Engineer: The target is bacterial V-type ATP synthase subunit F: MKIFCISDNIDTNIGLRLAGVDGIVVHEREEVLKAIEEARKDKELGILIITRKLAQLVPEVIDELKLSASLPLVVEIPDRHLKKDEDNDYITRYVRDSIGIKV

The starting nanobody, numbered sequentially along its chain, is: EVQLLESGGGEVQPGGSLRLSCAASGFYFHIIALSWYRQAPGKQREWVSTINVYGRTKYAESVKGRFTISRDNAKNTLYLQMSSLRAEDTAVYYCARGLLMRLTTREEKYDVWGQGTLVTVKP

Modelled complex:
Amino acid sequence: MKIFCISDNIDTNIGLRLAGVDGIVVHEREEVLKAIEEARKDKELGILIITRKLAQLVPEVIDELKLSASLPLVVEIPDRHLKKDEDNDYITRYVRDSIGIKV
Amino acid sequence: EVQLLESGGGEVQPGGSLRLSCAASGFYFHIIALSWYRQAPGKQREWVSTINVYGRTKYAESVKGRFTISRDNAKNTLYLQMSSLRAEDTAVYYCARGLLMRLTTREEKYDVWGQGTLVTVKP
Repeated sequence: MKIFCISDNIDTNIGLRLAGVDGIVVHEREEVLKAIEEARKDKELGILIITRKLAQLVPEVIDELKLSASLPLVVEIPDRHLKKDEDNDYITRYVRDSIGIKV
Repeated sequence: EVQLLESGGGEVQPGGSLRLSCAASGFYFHIIALSWYRQAPGKQREWVSTINVYGRTKYAESVKGRFTISRDNAKNTLYLQMSSLRAEDTAVYYCARGLLMRLTTREEKYDVWGQGTLVTVKP
């Protein structure tokens, strides 16, 4: 299952990369739109992770993705810095909780 | 797997030209700012040029007017066209993937680096 993260800060991006999740750091609506457009072209992408601050820049696109029956599944994560040791499990736990997968 | 692979280096006479290529794989190429850096023997690695996702470019003063950075998003390839080469351009040239879409010359904003390709300018 391929996962990609769009975040508004480098610390979140680094923490995700330590957990094996690739991503990009963006700050403006145009950048978020471009990143989402490119991610949607990837038929192997199962989960798109986005920080809540960035999701609020493109609410219409996030709503469309959440209502769609197609992949990727969109997961919004909090806008906070991840501690190094806590980063290894954070994305996995949050994604599991967000999409209802137990264990 | 994220990879960058440079090619096109070699020996050239002063005033000559070379075109370097950097083949990229394993990431969304066209949402990433990309740079060329170089390192001469015994010196610190120095920034050469950056191109952002919108095609805007920036160059080190020492290469401005002689080097042209470009990208081909269809081929996932970054280029550096070098002309009017001088002895001081002799170095190992590296391509690097940025963490940002925007132009930056700050080395810590680049997380993936190629192995490098050697350019030698000899009389």

Analyst: Every structure and effect on binding described here comes from computation rather than measurement.

Engineer: Is changing the binder's leucine 100 to threonine, in CDR3, likely to strengthen binding?

Analyst: Yes, likely by a wide margin, so this variant becomes the reference. Both side chains rest against Val25 on a target strand, so the contacts don't explain the gain. Threonine's branched side chain may favor an extended backbone beside that strand.

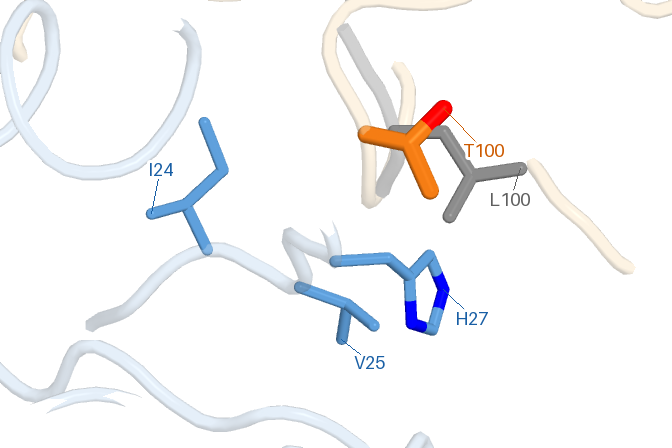
Leucine 100 to threonine, with the old side chain gray, the new one orange, and target Ile24, Val25 and His27 blue. Only one of the repeated predictions is pictured each time, with dashes for its possible hydrogen bonds; the text follows the consensus of the predictions, so the two can differ.

Engineer: Would the aspartate 111 to glutamate variant be a stronger or a weaker candidate?

Analyst: Much weaker, the predictions suggest, so Asp111 stays. Either acid at this CDR3 position forms a salt bridge with target Arg17. The contacts alone don't explain the loss, though glutamate's extra carbon may fit the pairing less well.

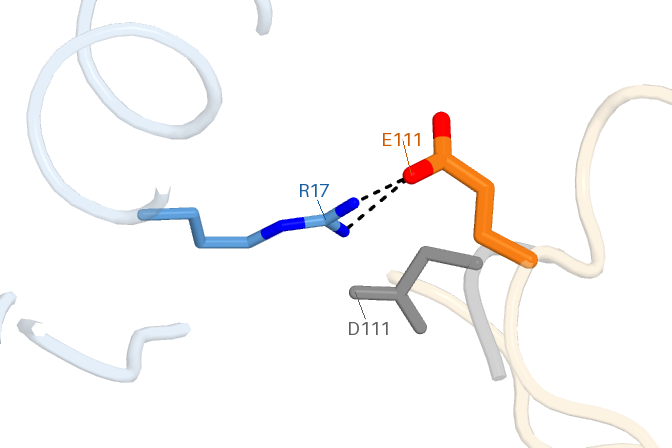
Aspartate 111 to glutamate, beside target Arg17.

Engineer: Suppose someone changes tyrosine 28 to glutamate in CDR1 and arginine 102 to serine in CDR3. Is that an upgrade?

Analyst: No, a large predicted downgrade. In the reference, Tyr28 lies against target Phe4, Glu38, Ala39 and Asp42 and hydrogen-bonds to Asp42, while Arg102 forms a salt bridge with target Glu31. The variant cannot be placed reliably. Adding negative charge and removing positive charge probably suits this acidic surface poorly, but the effects aren't separated.

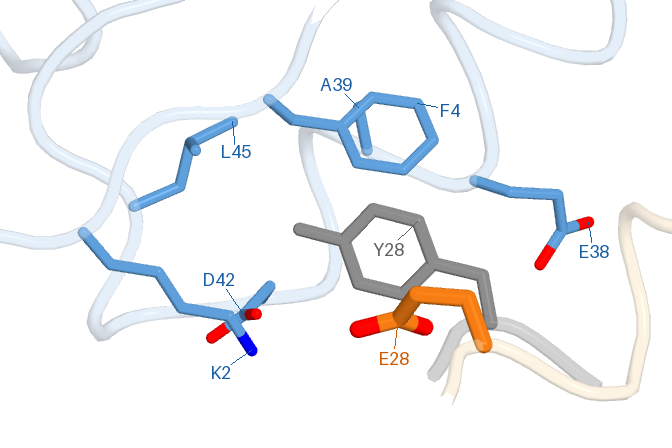
Tyrosine 28 to glutamate, near target Phe4, Glu38, Ala39 and Asp42.

Engineer: Does tyrosine 28 to methionine bring stronger binding than the reference?

Analyst: No, predicted binding weakens. Methionine still touches target Phe4, Ala39 and Asp42, but loses the Glu38 contact and the hydrogen bond to Asp42. Binder Arg102 gains a contact with target His27, yet tyrosine's ring and hydroxyl appear to be worth more.

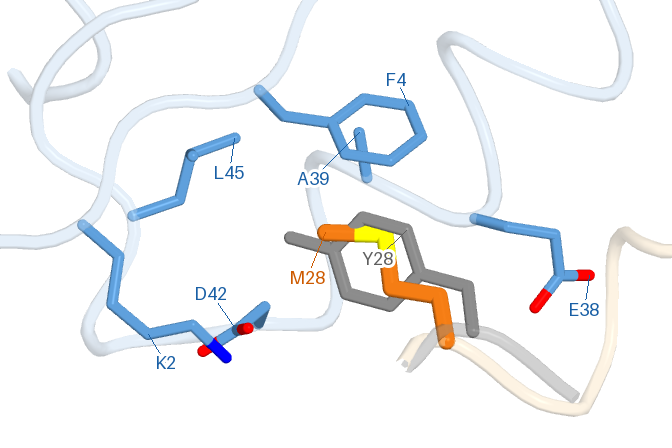
Tyrosine 28 to methionine, with target Phe4, Glu38, Ala39 and Asp42.

Engineer: Is methionine 101 to tyrosine, in CDR3, likely to strengthen binding?

Analyst: No, it probably weakens it greatly. Met101 nestles among target Ile24 and Val26 and the helix residues Glu31, Lys34 and Ala35. The variant has no dependable modelled position, so I can only infer that a rigid ring suits this hollow less than a flexible chain does.

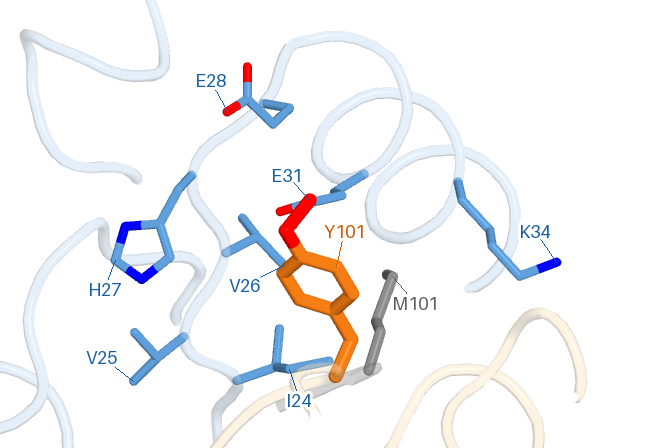
Methionine 101 to tyrosine, near target Ile24, Val26, Glu31 and Lys34.

Engineer: Would pairing methionine 101 to tyrosine with histidine 30 to serine, in CDR1, make a stronger or a weaker candidate?

Analyst: Far weaker in the predictions, and neither is kept. Ser30 hydrogen-bonds to target Glu38, which histidine rests against. Tyr101 touches target Ile24, Val26, Glu31 and Lys34 and hydrogen-bonds to the backbone of Glu31 and Ala35, but loses methionine's packing against Ala35. Since tyrosine also fares badly alone, it is the likelier cause, despite the new hydrogen bonds.

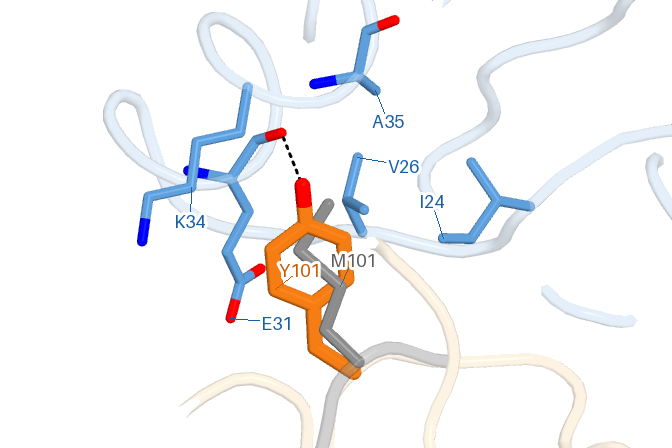
Methionine 101 to tyrosine, among target Ile24, Val26, Glu31, Lys34 and Ala35.

Engineer: Suppose the replacement is leucine 99 to isoleucine, in CDR3. Would that be an upgrade?

Analyst: Yes, a predicted upgrade, and it joins Thr100 in the reference. Both residues make a backbone-to-backbone hydrogen bond with target Val25. Isoleucine also reaches target Ile10, and binder Arg102 picks up a contact with target His27. The added packing may help in this setting.

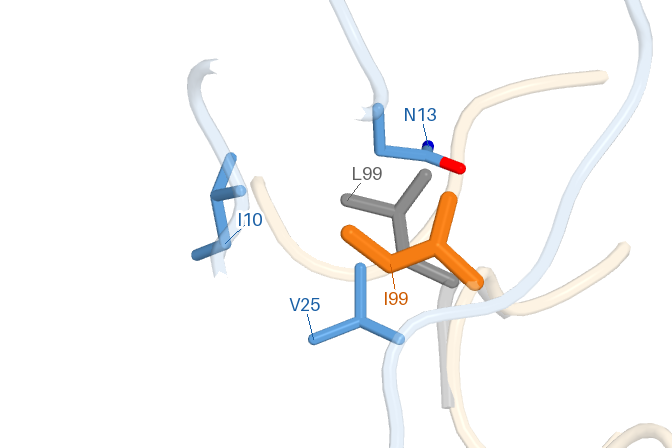
Leucine 99 to isoleucine, beside target Ile10, Asn13 and Val25.

Engineer: Do tyrosine 28 to valine and aspartate 111 to glutamate together bring stronger binding?

Analyst: No, computed binding weakens sharply. Of tyrosine's target contacts, little valine retains only Phe4. Glu111 keeps the salt bridge and presses against target Arg17, but sits near the like charge of target Asp22. Binder Ile31 and Arg102 also lose touch with target Lys34 and His27, respectively. Glutamate is unfavorable alone, so valine's share is unclear.

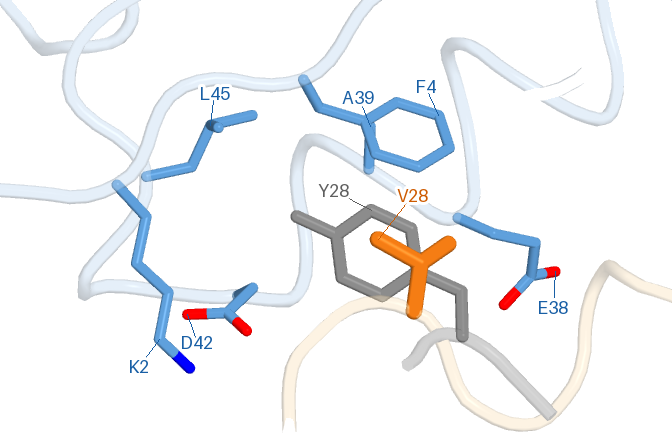
Tyrosine 28 to valine, near target Phe4, Glu38, Ala39 and Asp42.

Engineer: Are histidine 30 to glycine and isoleucine 32 to phenylalanine, both in CDR1, likely to strengthen binding?

Analyst: Yes, likely, and both enter the reference. Ile32 touches only target Ile24, whereas the phenylalanine ring also covers Phe4 and Gly23. Gly30 gives up the hydrogen bond that histidine now makes to target Glu38 and merely grazes Lys34. Binder Thr100 gains a hydrogen bond to the target's Val25 backbone, while binder Tyr28 loses its Glu38 contact. Broader hydrophobic packing is a plausible reason, but neither replacement is tested alone.

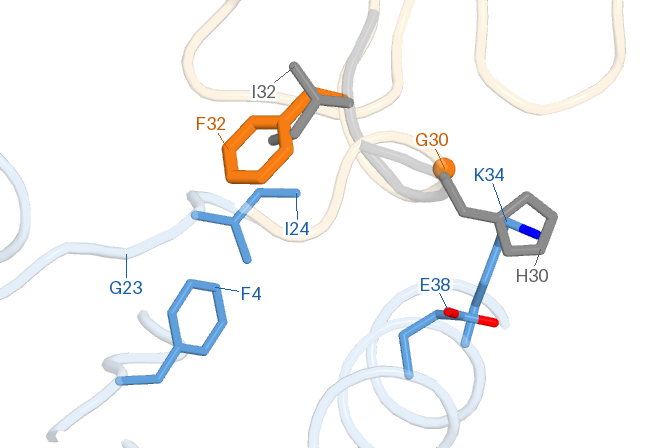
Isoleucine 32 to phenylalanine and histidine 30 to glycine, with target Phe4, Gly23, Ile24, Lys34 and Glu38.

Engineer: Would returning isoleucine 99 to leucine give a stronger or a weaker candidate?

Analyst: Neither; it is predicted to be about equivalent, so Ile99 stays. Leucine keeps the backbone bond to target Val25 but loses the packing against Ile10 and Val25. Binder Thr100 trades its hydrogen bond to Val25 for packing there. Isoleucine's advantage thus seems to depend on the surrounding design.

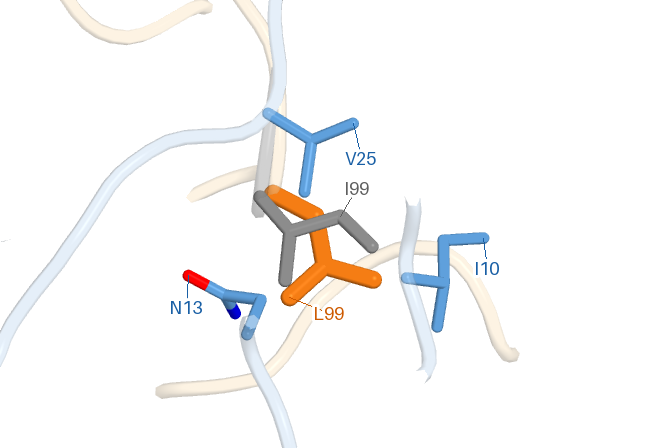
Isoleucine 99 to leucine, beside target Ile10, Asn13 and Val25.

Engineer: Suppose someone changes isoleucine 99 to glycine. Is that an upgrade?

Analyst: No, a steep computed downgrade, with no trustworthy placement on the target. Glycine has no side chain to offer target Ile10 or Val25. Because leucine manages without those contacts, a likelier explanation is that glycine loosens the backbone that bonds to Val25.

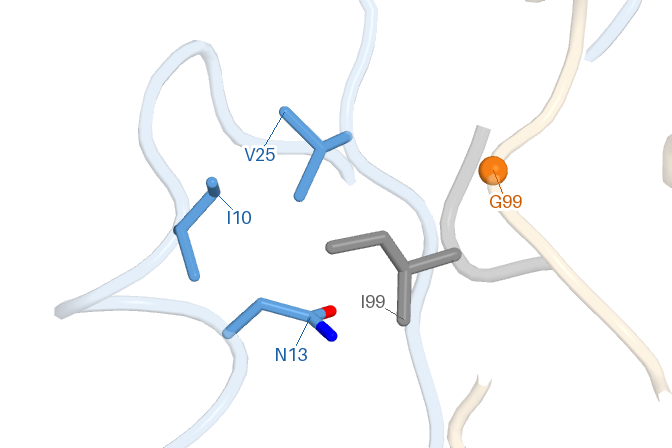
Isoleucine 99 to glycine, overlaid on the earlier design's pose, with target Ile10, Asn13 and Val25.

Engineer: Do phenylalanine 32 to tyrosine and methionine 101 to leucine bring stronger binding than the reference?

Analyst: No, modelled binding is much weaker. Tyr32 keeps target Ile24 and hydrogen-bonds to the Gly23 backbone, but loses Phe4. Leu101 touches only target Glu31, leaving Ile24, Val26, Lys34 and Ala35, and binder Arg102 loses target His27. Both replacements look conservative, yet both shed hydrophobic packing, so either could be responsible.

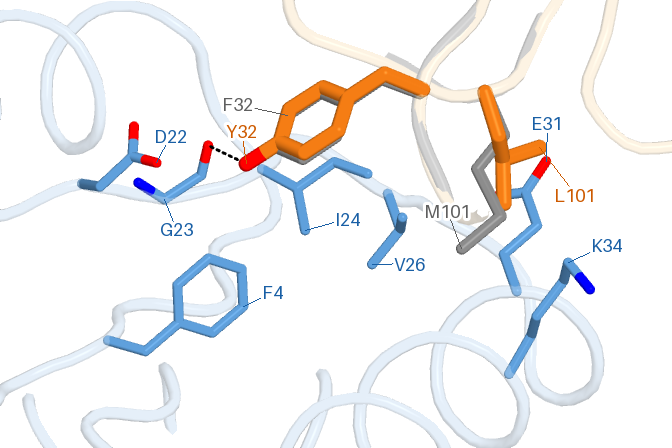
Methionine 101 to leucine and phenylalanine 32 to tyrosine, with target Phe4, Gly23, Ile24, Val26 and Glu31.

Engineer: Are phenylalanine 27 to glutamate and isoleucine 31 to tryptophan, in CDR1, likely to strengthen binding?

Analyst: No, they probably weaken it severely. Phe27 only brushes target Asp22; glutamate forms a salt bridge with target Lys2 but lies against that negative Asp22. Trp31 keeps target Phe4, Ala35 and Glu38 and adds Ala39, but loses Ile24 and Lys34. Binder Tyr28 shifts its hydrogen bond from target Asp42 to Glu38 and leaves Phe4 and Ala39. The bulky tryptophan may displace it, though this trial cannot separate crowding from charge.

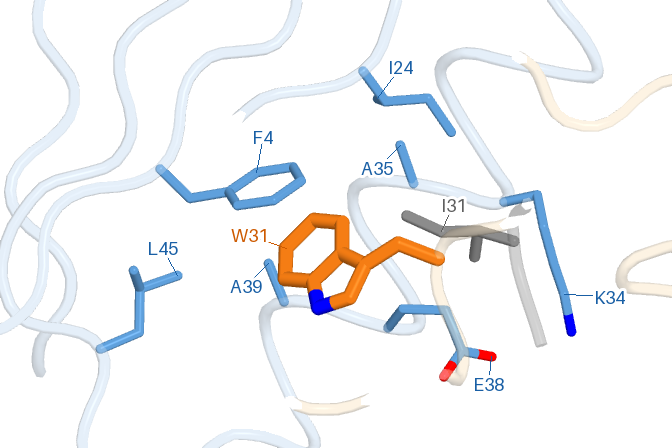
Isoleucine 31 to tryptophan, among target Phe4, Ile24, Lys34, Ala35, Glu38 and Ala39.

Engineer: Would phenylalanine 32 to valine with arginine 97 to serine, in CDR3, be a stronger or a weaker candidate?

Analyst: Much weaker, by prediction, and how it sits on the target is uncertain. Valine is probably too small to span target Phe4, Gly23 and Ile24 as the ring does. Serine removes a positive charge near target Arg17, but cannot replace arginine's salt bridge with target Asp22. Either loss may matter.

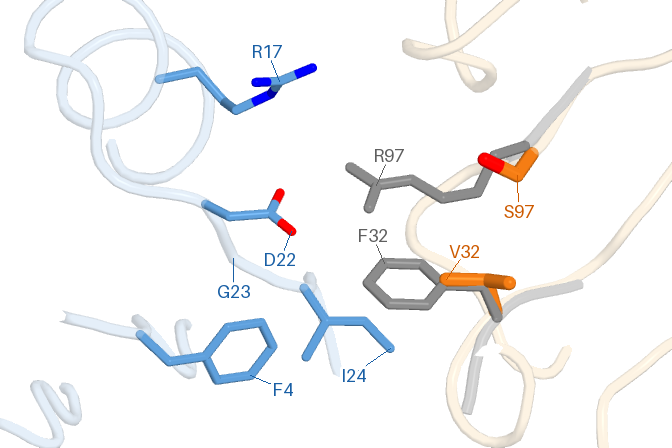
Phenylalanine 32 to valine and arginine 97 to serine, overlaid on the earlier design's pose, with target Phe4, Arg17, Asp22, Gly23 and Ile24.

Engineer: Suppose tyrosine 28 to histidine comes with tyrosine 54 to proline, in CDR2. Would that be an upgrade?

Analyst: No, a downgrade is expected. His28 keeps the contact with target Phe4 and the hydrogen bond to Asp42, but the smaller ring no longer packs against Ala39 or Asp42. Pro54 has no lasting contact, whereas Tyr54 leans on target Lys34. Reduced packing at either site could account for it.

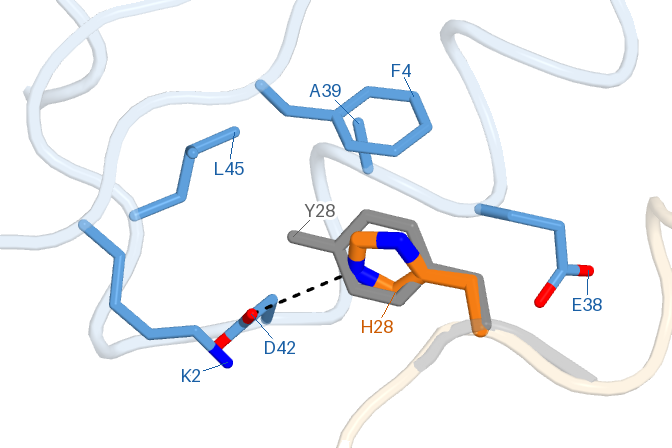
Tyrosine 28 to histidine, near target Phe4, Ala39 and Asp42.

Engineer: Does isoleucine 31 to valine bring stronger binding?

Analyst: No, predicted binding weakens. One carbon smaller, valine keeps target Ile24 and Glu38 but loses Phe4, Lys34 and Ala35. Binder Thr100 also loses its hydrogen bond to target Val25, and Arg102 its contact with target His27. Isoleucine appears to fill the space between strands and helix better.

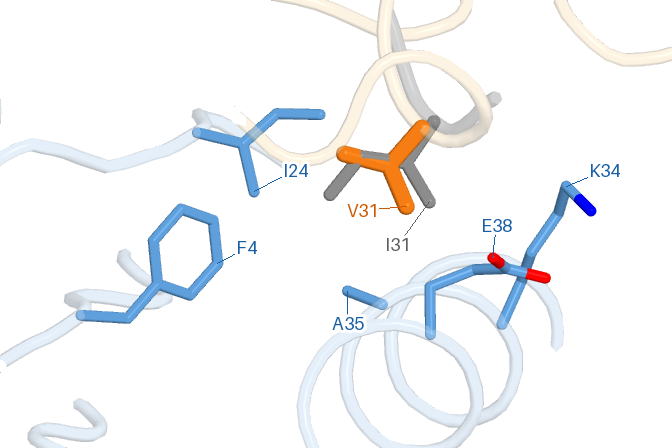
Isoleucine 31 to valine, among target Phe4, Ile24, Lys34, Ala35 and Glu38.

Engineer: Which design ranks best overall?

Analyst: The one combining histidine 30 to glycine, isoleucine 32 to phenylalanine, leucine 99 to isoleucine and leucine 100 to threonine. Its interface is modelled with confidence, and its predicted binding is far better than the start's.

Its sequence is: EVQLLESGGGEVQPGGSLRLSCAASGFYFGIFALSWYRQAPGKQREWVSTINVYGRTKYAESVKGRFTISRDNAKNTLYLQMSSLRAEDTAVYYCARGITMRLTTREEKYDVWGQGTLVTVKP

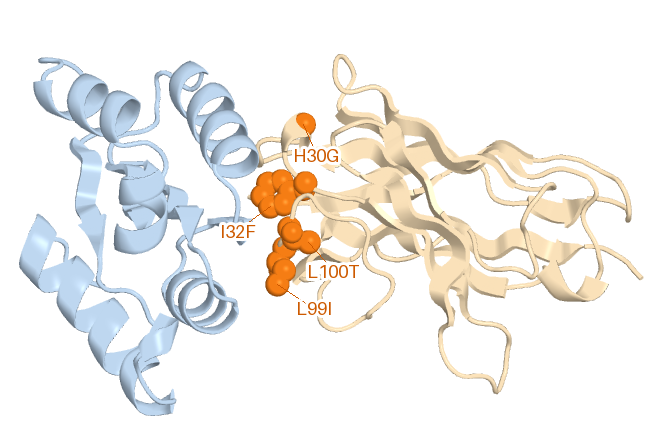
The whole final complex, with the target pale blue, the binder pale orange, and side chains that differ from the start as orange spheres.

Engineer: What does this target want from a binder?

Analyst: The predictions favor closely fitted hydrophobic side chains where the target's Phe4 and Ile24 meet its helix around Ala35. On the binder, that means isoleucine at 31, flexible methionine at 101, and phenylalanine at 32, supported only in combination with Gly30. Tyrosine at 28 adds both packing and a hydrogen bond to target Asp42. Along target Val25, they favor threonine at 100 and isoleucine or leucine at 99. Around this core, binder Arg97 pairs with target Asp22, Arg102 with target Glu28 and Glu31, and Asp111 with target Arg17.

They argue against methionine at 28, valine at 31, glycine at 99, tyrosine at 101 and glutamate at 111. More tentatively, since the evidence comes from paired replacements, they discourage placing acids beside the target's acidic residues, removing the arginine salt bridges, or trading hydrophobic packing for extra hydrogen bonds.